# A nanobody against a YgjP-like metallopeptidase

The starting design is a nanobody (VHH) that lays its long CDR3 loop along a strand of its target, a YgjP-like metallopeptidase domain-containing protein from Rhodospirillales. All structures and binding changes are computed rather than measured, reflecting how a structure prediction model rates each variant's interface.

Target sequence: MPLDSRIPSHLTFEGREVPLELRVSPRARRLSLRLDPGRGGLVLTLPEGLPVARGLDFVERQSGWIAGRLAQLPPRVPFADGAVLPILGADHQIRHAPWARAAVWQDGGLLWVSGAAEHLPRRVTDWLKSEARRQVARRAREKAAGLPALAETRRIRQLGRIAVRETTSRWGSCTARGDLSFCWRLVLAPEAVLDYVVAHEVAHLAHLDHSPAFWRLCRQLTGEADRSRDWLRHHGMRLQRFG

Starting nanobody, numbered sequentially: EVQLLESGGGEVQPGGSLRLSCAASGFTSGIDWMSWYRQAPGKQREWVSTITNGGRTSYAESVKGRFTISRDNAKNTLYLQMSSLRAEDTAVYYCAALVPSPGIPFENELIFDLYWGQGTLVTVKP

Modelled complex:
Amino acid sequence: MPLDSRIPSHLTFEGREVPLELRVSPRARRLSLRLDPGRGGLVLTLPEGLPVARGLDFVERQSGWIAGRLAQLPPRVPFADGAVLPILGADHQIRHAPWARAAVWQDGGLLWVSGAAEHLPRRVTDWLKSEARRQVARRAREKAAGLPALAETRRIRQLGRIAVRETTSRWGSCTARGDLSFCWRLVLAPEAVLDYVVAHEVAHLAHLDHSPAFWRLCRQLTGEADRSRDWLRHHGMRLQRFG
Amino acid sequence: EVQLLESGGGEVQPGGSLRLSCAASGFTSGIDWMSWYRQAPGKQREWVSTITNGGRTSYAESVKGRFTISRDNAKNTLYLQMSSLRAEDTAVYYCAALVPSPGIPFENELIFDLYWGQGTLVTVKP
């Protein structure tokens, strides 16, 4: 599509100037609008073939949602010496120990990080990803093993690969093949909330939709499903402000 | 699963009328909006008309006053009443629907899936 219509670099919502980044995805179907918690700007992703003007019309229709999310944007928490991270809901303070031989380790309420200060954000991130993988993999395997006894169906897909990654769209997902994927930032949520997201995706091995049977199974796989859903609704954006 | 099936295309004389239908099935949640698009040979797909869930309609300037979009929520069917047809209206007409995506989205993100029908050909004879 030619660029004969202007693509604004910013939009205004209730007197606030908000940066806009437009992306076109070659994926066939997805339209998304995201508030980037890191910069406080909007990212509009359009499927190939949808005209940009129609995407901008969509954004305009979402002005109330945008304004509400901008009003609720929590402060950024960079990974630096002294920063406090809620690892599985328990506060840990980052402590820089340049001389230490171990790269990153946990000791009581501290997260020790060695090496040059310029490497600290990457080392903390790598450690959190590793911890997230350990947590989600263990829980997914335990819960999947319990499905034959709990599920209301005998058509249960095999648990496939378990991935942890940076994601911009979902806390978790389950493919048709039974592969699970999780946002690493879940390790900064309370333990029950991380457990709930794992249970939710494991329940998709038995139920592809969000039927009553799906929710009954999900509640059997984790003890605090409704409370954890509510927590993510109210506090999930905070997790995206770390690092 | 989710399907959009267009019908009603065909040949018509200039100045004639035609009514397109699009039957939607397989949706478990409300559809945000439905639209008609068209694509003439060798040209890019262009927007024709949209009707939102609340019933608001909008039209491309080239069809305003001649085309009417409507929706029967009981039948999950979208219509396009075309009148005063011109040779320039010759195209494959596509139905499109925007539907909220399932899953646990981030609180700071809206995700919608855009579905397309296979299209129905409208030919206005020269």
């Amino acid at each position: 599509m030619p660029l004969d219509s202007r693509i604004p670099s910013h939009l205004t919502f209730e007197g606030r100037e908000v940066p806009l980044e437009l992306r076109v995805s070659p994926r066939a179907r997805r339209l998304s609008l995201r508030l980037d918690p890191g910069r406080g700007g909007l990212v509009l992703t359009l499927p190939e073939g949808l005209p940009v003007a129609r995407g901008l019309d969509f954004v305009e229709r979402q002005s109330g949602w945008i304004a509400g999310r901008l009003a609720q944007l929590p402060p950024r928490v960079p990974f630096a010496d002294g920063a406090v991270l809620p690892i599985l809901g328990a506060d840990h303070q980052i402590r820089h120990a340049p001389w230490a031989r171990a790269a990153v380790w946990q000791d009581g309420g501290l997260l020790w990080v060695s090496g040059a200060a310029e490497h600290l954000p990457r080392r903390v991130t790598d450690w959190l990803k590793s911890e997230a993988r350990r947590q989600v993999a263990r829980r997914a395997r335990e819960k999947a093993a319990g499905l034959p006894a709990l599920a209301e169906t005998r058509r249960i897909r095999q648990l496939g690969r378990i991935a942890v990654r940076e994601t911009t769209s979902r806390w978790g997902s389950c493919t048709a093949r039974g592969d699970l994927s999780f946002c690493w930032r879940l390790v900064l949520a309370p333990e029950a909330v991380l457990d709930y997201v794992v249970a939710h995706e494991v329940a998709h091995l038995a139920h592809l939709d969000h039927s009553p049977a799906f929710w009954r199974l999900c509640r059997q796989l984790t003890g605090e499903a409704d409370r954890s859903r509510d927590w993510l609704r109210h506090h999930g954006m905070r997790l995206q402000r770390f690092g | 699963e989710v399907q959009l099936l267009e019908s009603g295309g065909g040949e018509v004389q200039p100045g004639g009328s035609l009514r397109l239908s699009c039957a939607a099935s397989g949706f478990t949640s409300g559809i945000d909006w439905m639209s008609w698009y068209r694509q003439a040979p060798g040209k890019q797909r262009e927007w024709v008309s949209t009707i939102t869930n609340g019933g608001r309609t909008s039209y491309a300037e080239s069809v305003k006053g001649r085309f009417t979009i409507s929706r029967d929520n009981a039948k999950n069917t979208l219509y396009l009443q075309m009148s005063s047809l011109r040779a320039e209206d010759t195209a494959v007409y596509y139905c499109a629907a925007l539907v909220p995506s399932p899953g646990i989205p981030f609180e700071n993100e809206l995700i919608f899936d855009l579905y397309w029908g296979q299209g129905t050909l409208v030919t206005v004879k020269p």

Binder residues N108, L110, F112 and L114 pair backbone to backbone with target L35, L33, L31 and R29. Earlier in the loop, binder I104 and F106 settle around target W171, while framework residues Y37 and W47 rest against target P51 and R54. Every replacement below is in the binder, and each candidate is built on the working design, the best so far, and compared with it.

## The paired strand and the loop tip

The first candidate is L110→F/I111→V. L110 lies against target Q62 and W65, and I111 against target R30 and S169. Predicted binding is reduced, and the starting design stays. The model cannot place this candidate reliably, so contacts offer no explanation and neither replacement can be singled out.

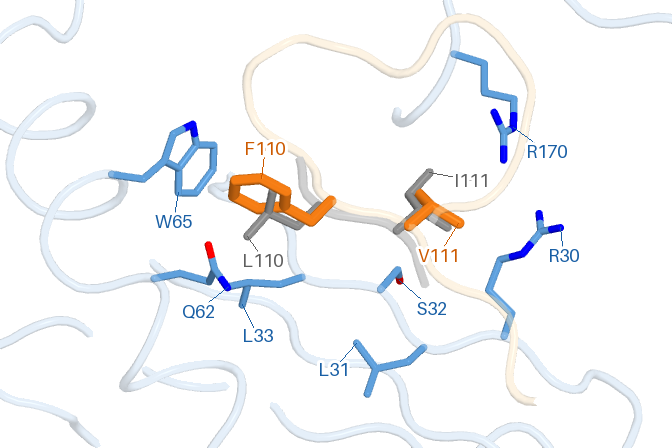
L110→F/I111→V near target R30, Q62 and W65, with old side chains gray, new ones orange and target residues blue. Throughout, dashed lines are the polar contacts of just the one model drawn; the description keeps to bonds found in a majority of the models.

In I104→L/E107→Q, the original isoleucine touches target Y196 and H200 and shares a backbone hydrogen bond with W171. The glutamate forms a salt bridge with target R69 and leans on R233. This candidate is predicted to bind better and becomes the working design. L104 additionally reaches target G172 and V197, while Q107 moves to target T168, S169 and W171 and hydrogen-bonds to Q240. The backbone of binder P102 and G103 now bonds to target R229. The loop seems to reseat more snugly, though either replacement could be responsible.

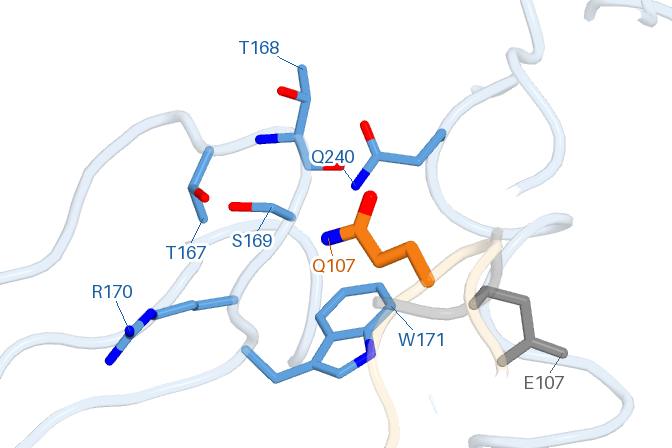
E107→Q beside target S169, W171 and Q240, with the old binder laid onto the new pose.

## The CDR2 edge

S58→Y puts an aromatic ring in place of a serine that has no lasting contact with the target. The result is predicted to bind worse and is dropped. The tyrosine does reach target R54, but the added contact brings no net benefit, and the contacts leave the loss unexplained.

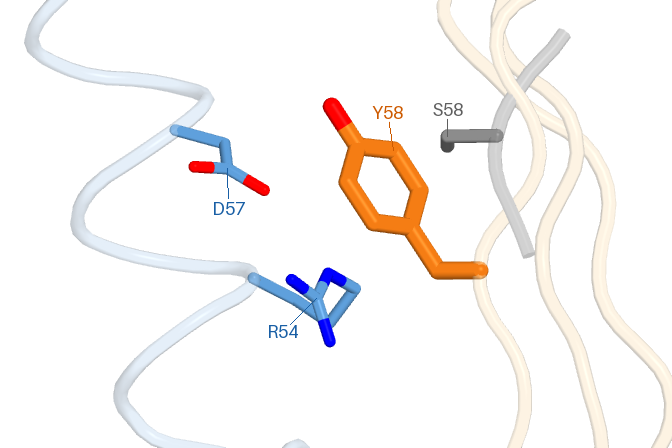
S58→Y with target R54 and D57.

## The approach to the loop tip

P102→T replaces a proline that rests on target H210 and accepts a backbone hydrogen bond from target R229. Predicted binding is sharply reduced, so proline stays. Threonine hydrogen-bonds to H210, yet binder G103 and P105 lose target R229, and binder T28 loses target W215. Proline restricts backbone rotation, and a β-branched residue may favor a different loop shape.

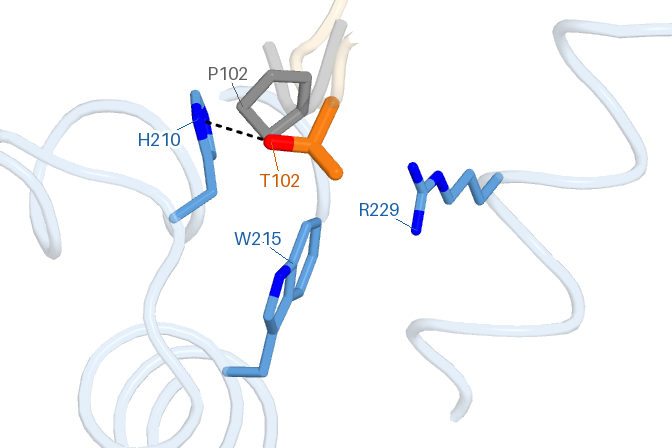
P102→T among target H210, W215 and R229.

P102→N/L114→Y changes the same proline along with a leucine whose backbone pairs with target R29. Predicted binding is essentially unchanged, and neither replacement is carried forward. N102 keeps the proline's contacts and adds target W215, while Y114 keeps the pairing and touches target L50. Asparagine suits turns and may preserve the loop's shape, although the two replacements could also offset each other.

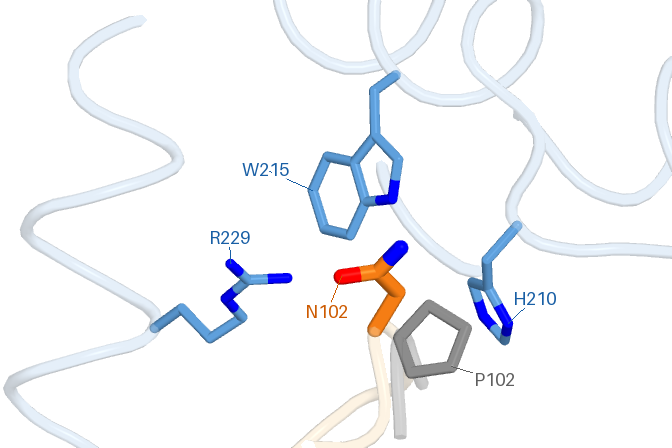
P102→N with target H210, W215 and R229.

Next door, S101→R replaces a serine whose backbone bonds to target R229. The candidate is predicted to bind worse and is set aside. The arginine ends up close to target R30, and binder P102 loses its hold on target H210 and R229. Repulsion between the positive charges is a likely cause.

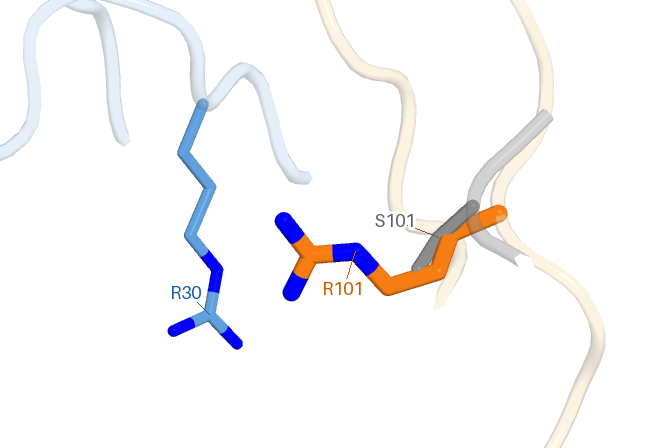
S101→R and target R30, with the old binder overlaid on the new pose.

P102→Y/L110→Y puts tyrosines in place of the proline beside target H210 and the leucine against target Q62 and W65. Predicted binding falls steeply, and the working design stands. No dependable pose emerges, so crowding by the larger rings is only a guess.

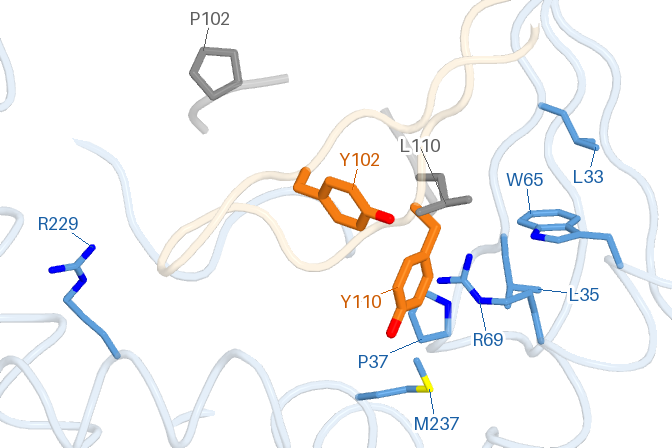
P102→Y/L110→Y with target residues including L33, W65 and R229.

With P102→I, a branched hydrocarbon replaces the proline that meets target H210 and R229. This candidate is predicted to bind far worse and is discarded. Isoleucine still touches H210, but the neighboring contacts with target R229 and the contact with W215 vanish, as they do with threonine. The resemblance suggests that β-branching fits poorly here, whatever the polarity.

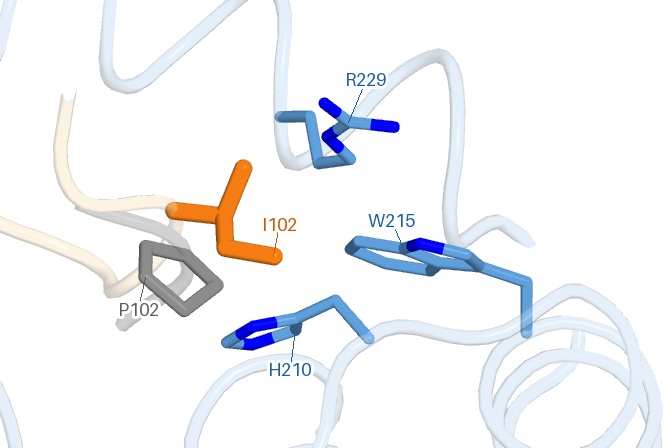
P102→I alongside target H210, W215 and R229.

P102→Q/L104→V exchanges that proline and shortens the leucine nestled among target G172, Y196, V197 and H200. Predicted binding is reduced, and neither replacement is kept. Both new residues lack steady contact with the target. Valine may be too short to reach the helix, and glutamine may loosen the loop, but their effects cannot be separated.

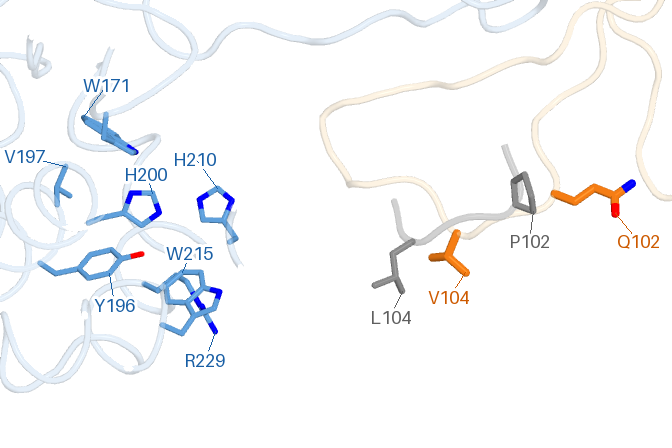
P102→Q/L104→V with target Y196, V197, H200, H210 and R229.

## From the loop tip into the strand

E109→T replaces a glutamate that hydrogen-bonds to target S32 and lies along R34. Predicted binding is improved, and T109 joins the working design. The threonine only grazes target L33, R34, W65 and S169, but its neighbors gain: binder N108 bonds to the backbone of target L35, and binder L110 meets target L33. Threonine favors extended backbones, so it probably helps by settling the paired strand.

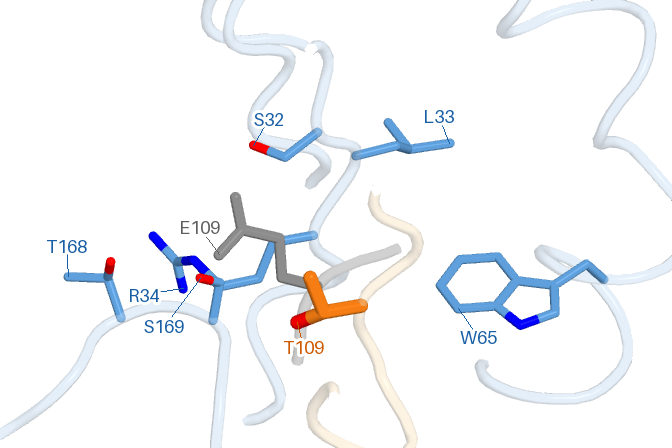
E109→T near target S32, L33, R34 and S169.

F106→S/L110→F shrinks one side chain and enlarges another. F106 lies against target T167 through W171, C183 and Q240, and L110 against target L33, Q62 and W65. The pair is predicted to bind much worse and is not adopted. The model finds no trustworthy placement, leaving no contacts to interpret.

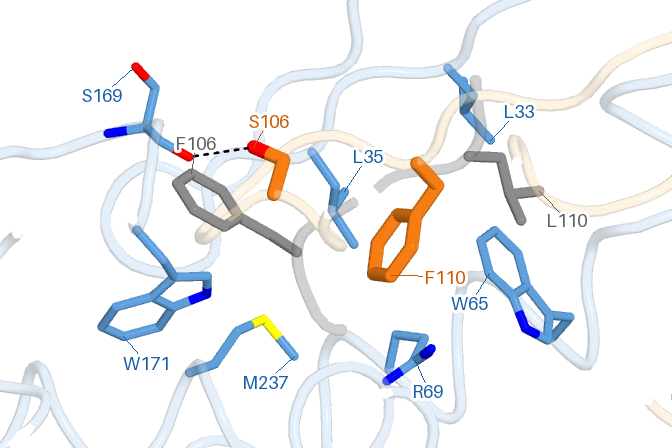
F106→S/L110→F with target L33, W65, S169 and W171.

In N108→Q/T109→Q, the outgoing asparagine bonds to the backbone of target L35 through both its own backbone and its side chain, while the threonine makes only light contact. Predicted binding is greatly reduced, so both stay as they are. Q108 retains the backbone pairing but loses the side-chain bond, and Q109 reaches target R34, T168 and S169. The longer amide at 108 may overshoot its partner, and losing threonine may also unsettle the strand.

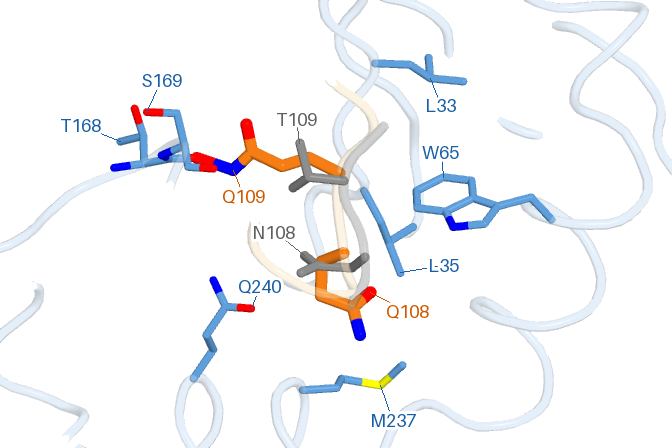
N108→Q/T109→Q near target L35, T168, S169 and M237.

On its own, F106→S removes the ring that lies along target T167 through W171. It is predicted to bind worse, and phenylalanine remains. Serine merely brushes target S169, and binder N108 loses target M237, suggesting that the ring's broad surface anchors the loop. The larger loss when L110→F accompanies this replacement implies that phenylalanine at 110 has a cost of its own.

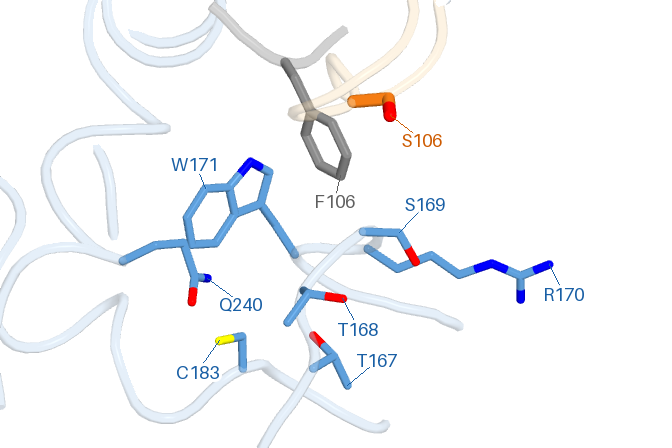
F106→S with target T167 through W171, C183 and Q240.

Q107→P replaces a glutamine that, in the current working design, touches target R233, bonds to its backbone, and takes a backbone hydrogen bond from target R69. The candidate is predicted to bind better and becomes the working design. Proline keeps the R69 bond and fits against target W171, R233, G236 and M237. Its ring probably fills this partly nonpolar patch while stiffening the turn.

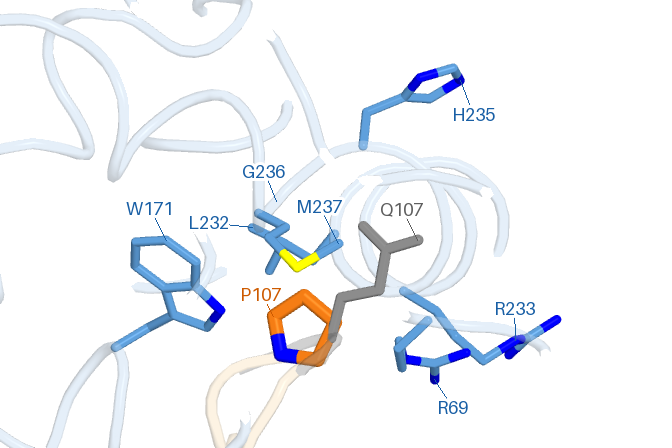
Q107→P among target R69, W171, R233, G236 and M237.

## The whole interface

The best design carries I104→L/E107→P/E109→T and is predicted to bind far better than the start, with a confidently modelled interface.

Final sequence: EVQLLESGGGEVQPGGSLRLSCAASGFTSGIDWMSWYRQAPGKQREWVSTITNGGRTSYAESVKGRFTISRDNAKNTLYLQMSSLRAEDTAVYYCAALVPSPGLPFPNTLIFDLYWGQGTLVTVKP

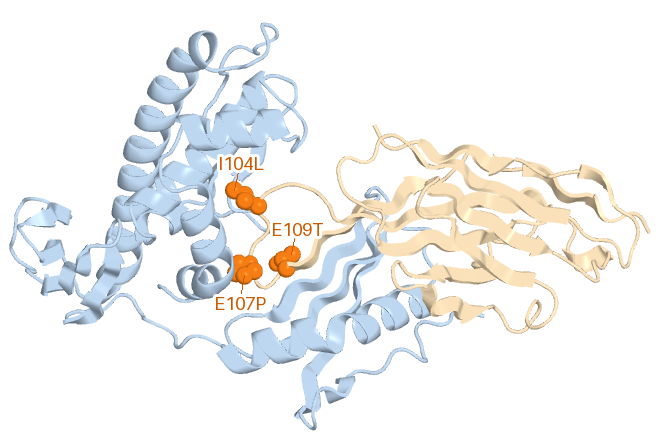
The final complex, with the target pale blue, the binder pale orange and the side chains of I104→L/E107→P/E109→T as orange spheres.

The predictions favor a CDR3 that pairs with the target's R29 to L35 stretch through binder positions 108, 110, 112 and 114, with binder D113 forming a salt bridge to target R30. Along that strand they prefer a short amide at 108, threonine at 109 and leucine at 110. At the tip they favor leucine at 104 against the target helix, an aromatic ring at 106, and prolines at 102 and 107. The preferences at 104, 108 and 110 rest on combined replacements and are less certain.

The predictions disfavor β-branched residues at 102, a positive charge at 101 near target R30, a small side chain at 106, tyrosine at 58 and, probably, aromatic rings at 110. Extra contacts alone are a poor guide here, since side chains that support the loop's shape appear to matter as much as those that touch the target.